# Reading an antibody interface on a DapH/DapD/GlmU-related protein

The target, a DapH/DapD/GlmU-related protein from Chthonomonas calidirosea: MGSPYYIEIGDDVMIGAGAKIIAKPDRGLRIGNGAQIGANAVVTRDVADDETVVGVPARPLKTKSAHNEPTS

The starting antibody Fv: VH: QVQLKQSDAELVKPGASVKISCKASGYIDNRRNQHWVKQKPEQGLDWIGYIGPKSGRPKYNEKFKDKVTLTADKSSSTASMHLNSLTSEDSAVYFCKRGFGGELYWGQGTTLTVSS VL: DILMTQSHKFMSTSVGDRVSITCKASQDIYDYLAWYQQKPGRSPKVLIYSASSQDTGVPDRFTGSGSGTDFTLTISNVQSEDLTDYFCQQTYGPYRTFGVGTKLELK

Backbone model:
Amino acid sequence: MGSPYYIEIGDDVMIGAGAKIIAKPDRGLRIGNGAQIGANAVVTRDVADDETVVGVPARPLKTKSAHNEPTS
Amino acid sequence: QVQLKQSDAELVKPGASVKISCKASGYIDNRRNQHWVKQKPEQGLDWIGYIGPKSGRPKYNEKFKDKVTLTADKSSSTASMHLNSLTSEDSAVYFCKRGFGGELYWGQGTTLTVSS
Amino acid sequence: DILMTQSHKFMSTSVGDRVSITCKASQDIYDYLAWYQQKPGRSPKVLIYSASSQDTGVPDRFTGSGSGTDFTLTISNVQSEDLTDYFCQQTYGPYRTFGVGTKLELK
Repeated sequence: MGSPYYIEIGDDVMIGAGAKIIAKPDRGLRIGNGAQIGANAVVTRDVADDETVVGVPARPLKTKSAHNEPTS
Repeated sequence: QVQLKQSDAELVKPGASVKISCKASGYIDNRRNQHWVKQKPEQGLDWIGYIGPKSGRPKYNEKFKDKVTLTADKSSSTASMHLNSLTSEDSAVYFCKRGFGGELYWGQGTTLTVSS
Repeated sequence: DILMTQSHKFMSTSVGDRVSITCKASQDIYDYLAWYQQKPGRSPKVLIYSASSQDTGVPDRFTGSGSGTDFTLTISNVQSEDLTDYFCQQTYGPYRTFGVGTKLELK
């Protein structure tokens, strides 16, 4: 196994402006192939292949609710 | 509009090989992996694997790694799945799919029939 | 491999009813779960992604809930066109897996 304190970024990842990727001291962190990271997101755990994450902390994008609030 | 169009149904003999294609048309995010899924009649879906359309790098479900080879041709926006050493267990509908959430697209399916 | 279990292969209901279809993961998958509808002879159609996010154009009567290992697709006010197959899929692990499906049929 390679370095346990390592950030791996997969193929074709899109990282939005101002996003931060923070690995824990004794663990690696992987951003999967085809993943997309929203602007200003803070990634603190692995992101699955082809997943879109947003927010602080970064979590899978959710747009279910009818009430969408644009940032004011 | 965005479409994933798959090649026509195939009828083949046991022991043969076949290639099933999936062509993307319209604007589709080429950072997303091109997935393949198998569905036998009246049964659930089995994930086969994917290929990165830009990178050309595949990832396989271990169950299919000796049966399937995935390729992608960037110039034609076409991904292909090659199945070798066909048996009746390979008879199924095969789907390609790509995207996430509201931009998730499925091909129409390609029926493969392996018959002696 | 992450096993996805849909405990009921068939469920009977009537038009206008409320029905809940369950899916259980063999390990914590957080909210990395999608629900699909599939009509005979057609490709699957995503209804719900990220456990609870409704896809664009999906009727409001379809809702997803749960996280971790236990997930539910709920259909309120069932319509005749809803009497078809539903699959869950985990998108957490490096290898995707699907539940075997639940067929919703007329009581």

Residues are numbered sequentially along each chain. The site is mostly loops, including an acidic stretch at target D49, D50 and E51. The heavy chain meets this stretch and reaches target D11, D12 and M14, while the light chain extends to target R45 and the segment from P60 to T63. All structures and binding effects here are computed, not measured, and may be mistaken.

## The heavy-chain loops and the acidic face

Does heavy-chain S55Y + light-chain Q54P make a better or a worse binder?

Prediction: A far worse binder. The serine originally rests against target D11, and the glutamine grazes target T63. The mutant has no reliable modelled pose, so contacts cannot show which swap is responsible.

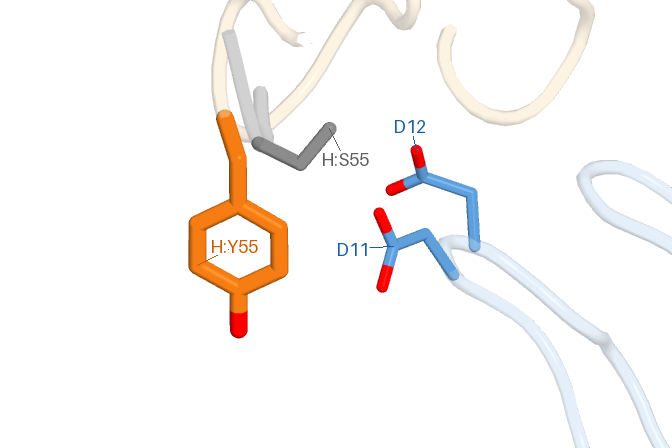
Heavy-chain S55Y beside target D11 and D12, with the old side chain gray, the new one orange and the target's residues blue. Only one of the repeated predictions is pictured each time, with dashes for its possible hydrogen bonds; the description keeps to bonds found in a majority of the models.

How does heavy-chain Y50H alter recognition of the target?

Prediction: Recognition worsens. Tyrosine hydrogen-bonds to target N33 and D49, whereas histidine only brushes them, probably because it lacks the reach. Contacts also shift elsewhere, with heavy-chain R32 losing its hold on target G34 and Q36.

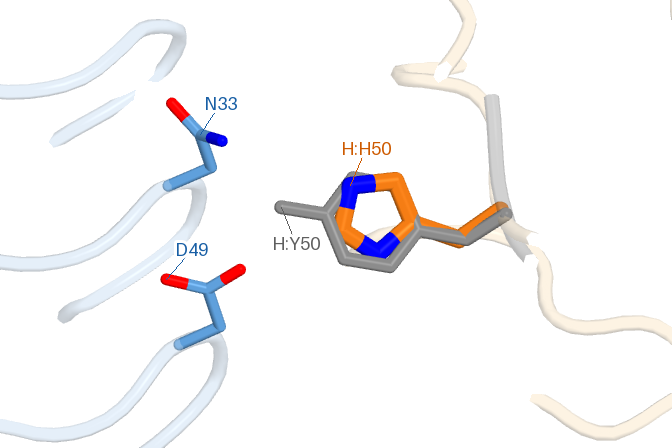
Heavy-chain Y50H beside target N33 and D49.

Is heavy-chain S55P + light-chain Y32N an improvement?

Prediction: No, a large regression. The swaps remove the serine beside target D11 and a ring lying against target E51 and P60. No dependable pose emerges, and either swap could be the cause.

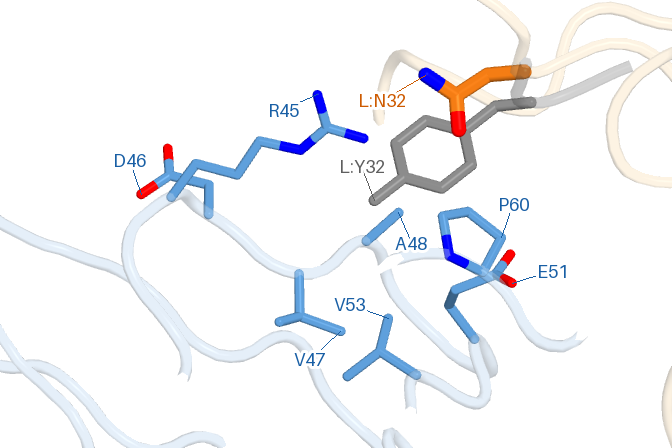
Light-chain Y32N near target A48, E51 and P60.

Should we expect heavy-chain R31E to leave binding intact, or change it?

Prediction: Change it, much for the worse. Arginine lies against target D12 and M14, while the mutant cannot be placed with confidence. Repulsion between the new glutamate and target D12 is a plausible reason.

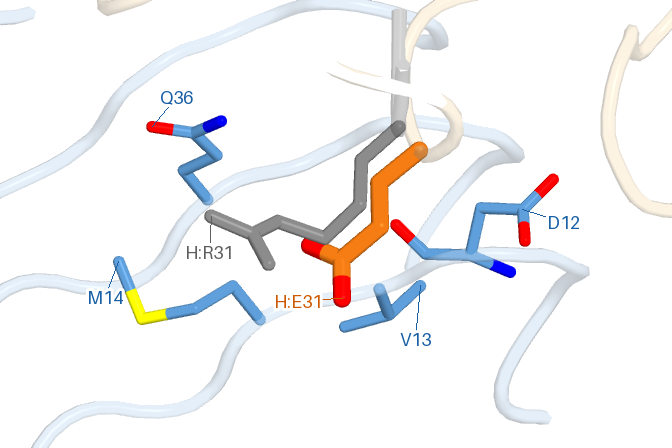
Heavy-chain R31E near target D12 and M14.

## The centre of the site and its flanks

Does heavy-chain F100T give a better or a worse binder?

Prediction: A better binder, which replaces the starting design as the incumbent. Phenylalanine sits against target E51 and T52. Threonine nestles against target D50 and E51 and hydrogen-bonds to the latter. A small hydroxyl-bearing side chain seems to suit this acidic surface better than a hydrophobic ring.

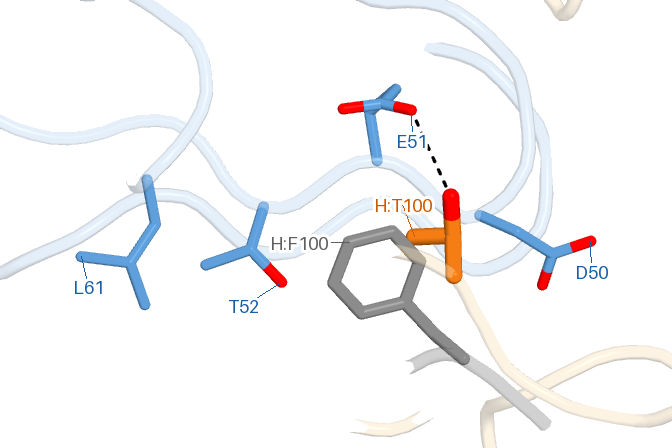
Heavy-chain F100T beside target D50, E51 and T52.

What does heavy-chain R31Q + light-chain S53T do to recognition?

Prediction: Recognition worsens. Glutamine keeps the contact with target M14 but gives up D12, while threonine presses more closely on target K62 than serine does. Losing a positive charge beside an aspartate may be the cost, though the swaps are not separated.

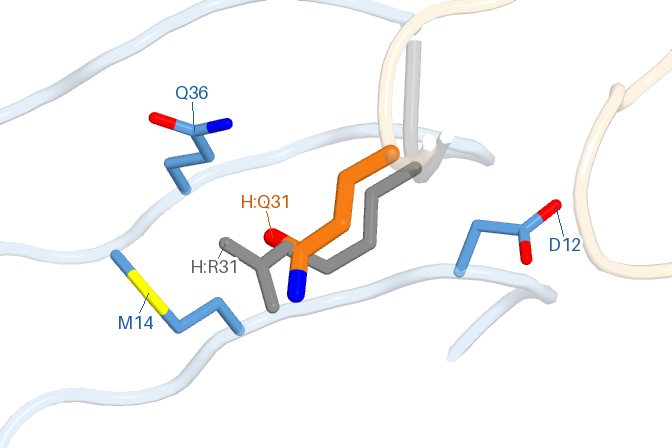
Heavy-chain R31Q near target D12, M14 and Q36.

Does heavy-chain H35F improve on the incumbent?

Prediction: No, it is a large regression. Histidine hydrogen-bonds to target D50, and the mutant yields no trustworthy pose. Phenylalanine cannot make that bond and probably leaves the carboxylate facing a nonpolar ring.

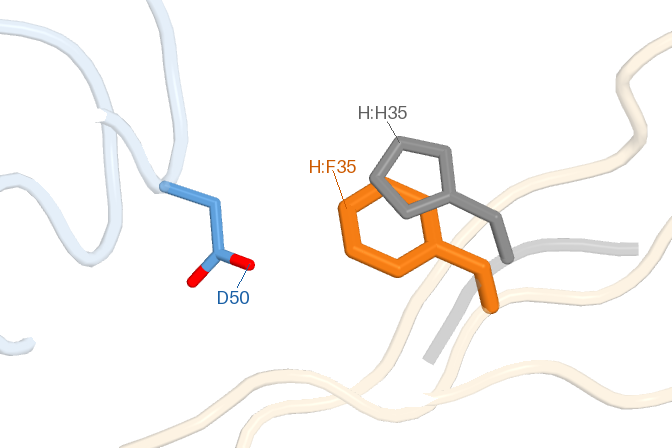
Heavy-chain H35F beside target D50.

Will heavy-chain R32K + light-chain S53N leave binding as it is, or change it?

Prediction: Change it, for the better. Lysine keeps arginine's hydrogen bonds to target T52 and the backbone of G34 and D50, although it no longer touches target Q36. Asparagine settles against target K62, which serine only skims.

Elsewhere, light-chain Y92 gains hydrogen bonds to target R30 and D46, and heavy-chain D29 loses its bond to target Q36. Neither swap can be credited alone, and both join heavy-chain F100T in the incumbent.

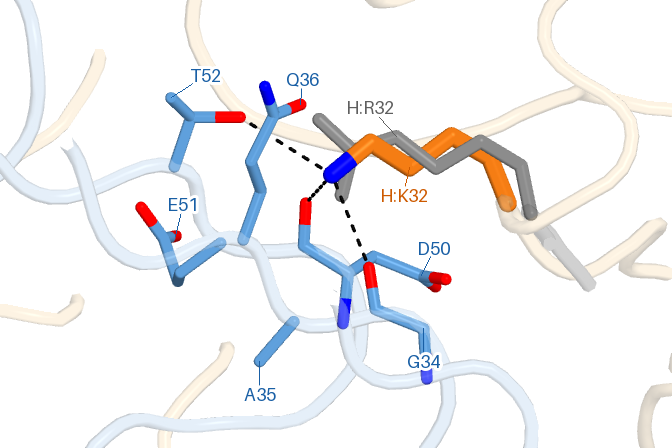
Heavy-chain R32K among target G34, Q36, D50 and T52.

Is the binder better or worse with light-chain Y32N + N53P?

Prediction: Worse. In the incumbent, the tyrosine hydrogen-bonds to the backbone of target D46 and lies against A48 and E51. Its replacement hardly reaches target E51, and light-chain Y92 loses both new bonds. Proline preserves the contact with target K62, so the missing ring is the likelier cause, although a backbone effect of proline remains possible.

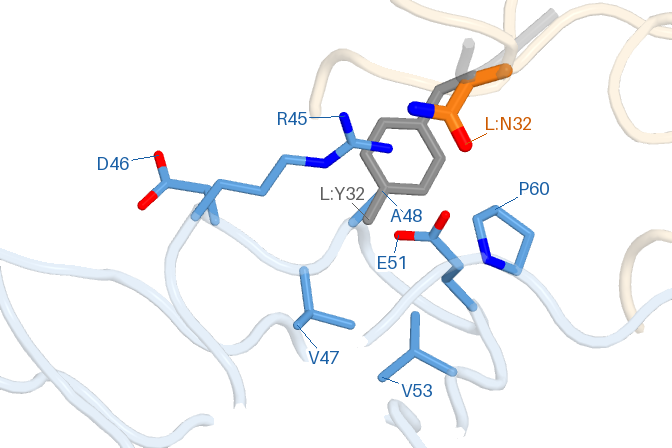
Light-chain Y32N near target D46, A48 and E51.

How does recognition respond to heavy-chain T100H?

Prediction: It worsens. Threonine touches both target D50 and E51, but histidine retains only D50. Since phenylalanine also trails threonine, the position appears to favor a compact side chain over a ring, even a polar one.

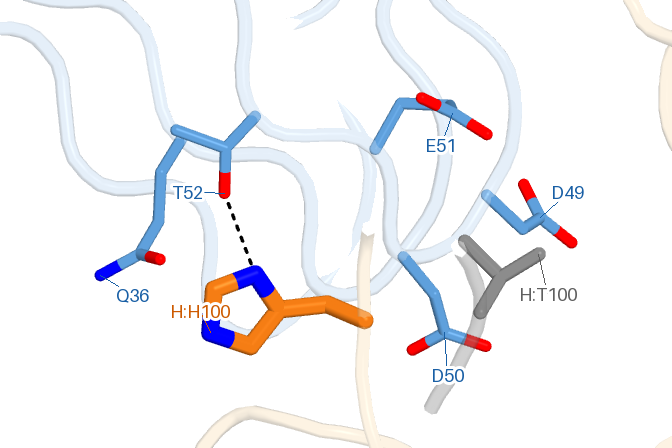
Heavy-chain T100H beside target D50 and E51.

## The light-chain side and the heavy-chain loops

Does light-chain Y49G represent an improvement?

Prediction: No, a regression. This framework tyrosine leans on target K62 and hydrogen-bonds to both the backbone and side chain of T63. Glycine makes no lasting contact, which suggests that the framework supplies useful binding surface here.

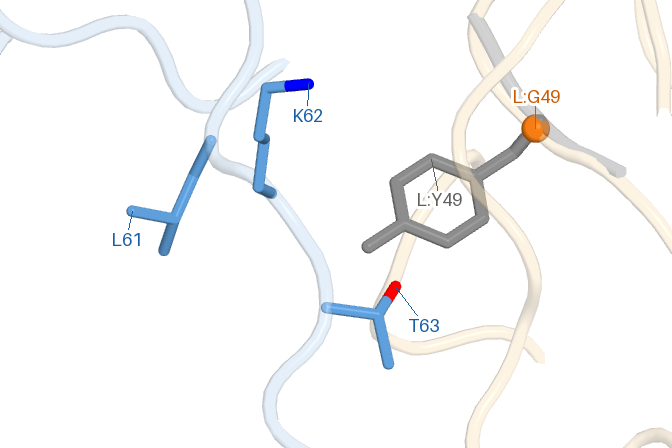
Light-chain Y49G beside target K62 and T63.

Should heavy-chain G102E + light-chain Y30S preserve binding, or change it?

Prediction: Change it, greatly for the worse. Glutamate makes fuller contact with target T63 than glycine does. Serine, however, loses tyrosine's hydrogen bond to target R27 and most of its contact with R45, and heavy-chain T100 slips off target E51. Both the lost ring and the replacement of a flexible glycine could contribute.

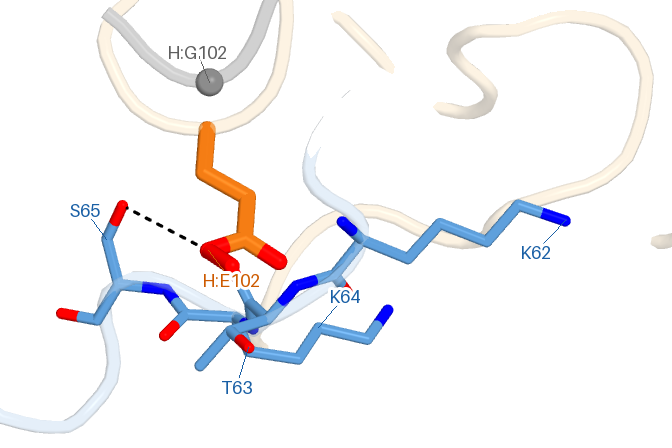
Heavy-chain G102E near target K62, T63 and K64.

Does light-chain Y30E turn the incumbent into a better or a worse binder?

Prediction: A worse binder. Glutamate forms a salt bridge with target R45, but tyrosine's packing there and its bond to target R27 disappear. So do the bonds from light-chain Y92 to target R30 and D46. One complementary charge apparently cannot replace a ring that engages two arginines.

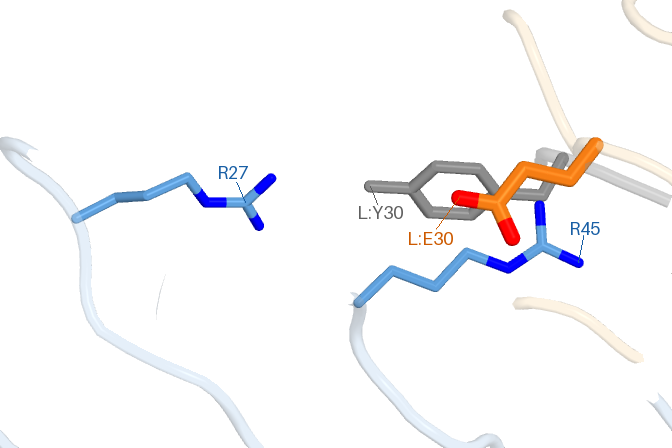
Light-chain Y30E beside target R27 and R45.

How does heavy-chain K32G + light-chain Y32K affect recognition?

Prediction: Recognition worsens sharply. The first swap removes the lysine that bonds to target G34, D50 and T52, and the second removes the tyrosine that meets target D46, A48 and E51. Without a credible pose for the mutant, their shares of the damage are unknown.

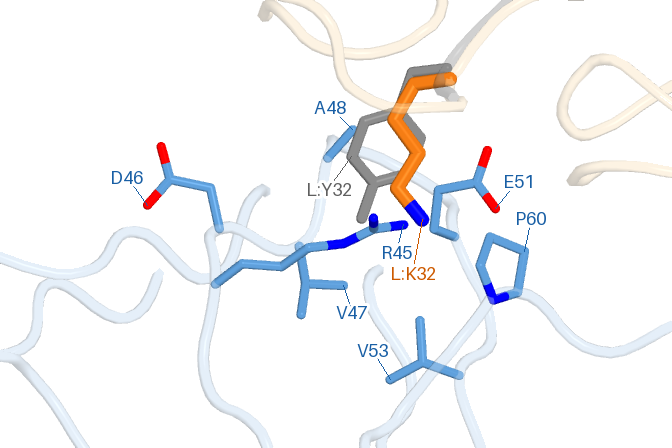
Light-chain Y32K near target D46, A48 and E51.

Is heavy-chain R31Y + light-chain Y30R an advance on the incumbent?

Prediction: No, a large regression. The new tyrosine covers target D12, V13 and M14 but offers no positive charge to the aspartate. The new arginine bonds to the backbone of target D46, yet sits close to the like charge of target R45. Heavy-chain K32 also loses its bond to target G34. Poorer charge matching at either position may outweigh the added contacts.

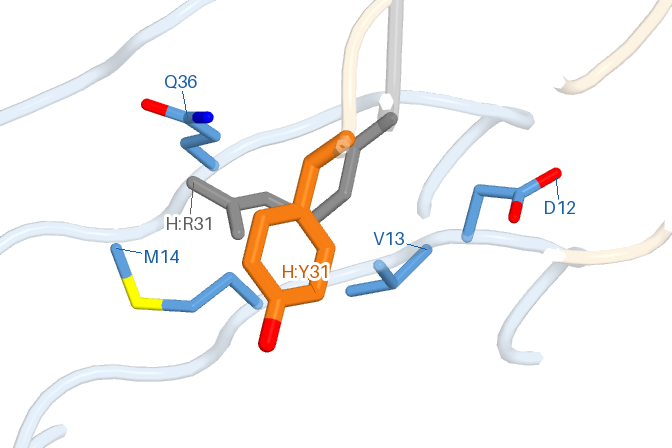
Heavy-chain R31Y beside target D12, V13 and M14.

## The whole interface

The best design carries heavy-chain R32K + F100T and light-chain S53N. It is predicted to bind far better than the starting antibody, and its interface is modelled with confidence.

Its sequence: VH: QVQLKQSDAELVKPGASVKISCKASGYIDNRKNQHWVKQKPEQGLDWIGYIGPKSGRPKYNEKFKDKVTLTADKSSSTASMHLNSLTSEDSAVYFCKRGTGGELYWGQGTTLTVSS VL: DILMTQSHKFMSTSVGDRVSITCKASQDIYDYLAWYQQKPGRSPKVLIYSASNQDTGVPDRFTGSGSGTDFTLTISNVQSEDLTDYFCQQTYGPYRTFGVGTKLELK

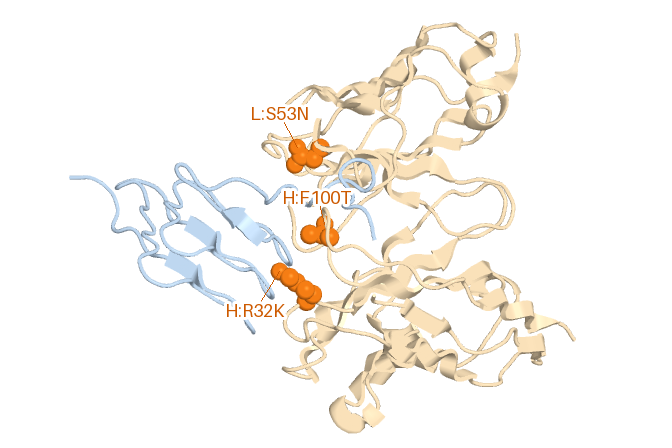
The final complex, with the target pale blue, the binder pale orange and the side chains that differ from the start as orange spheres.

The predictions favor hydrogen-bond donors around the target's acidic stretch. Heavy-chain K32, N33 and H35 and light-chain R96 converge on target D50, while heavy-chain Y50 reaches target N33 and D49. At heavy-chain position 100, compact threonine is preferred to either ring tried. Near target D11 and D12, the favored design keeps the positive charges of heavy-chain R57 and R31.

On the light chain, the predictions favor tyrosines at positions 30, 32 and 49, where each combines packing with hydrogen bonding. Light-chain N53 rests against target K62, though its separate contribution is unknown.

They argue against shortening these tyrosines, placing a nonpolar ring at heavy-chain position 35, or bringing like charges up to target D12 or R45. A new salt bridge or extra contact should be weighed against everything the old side chain provides.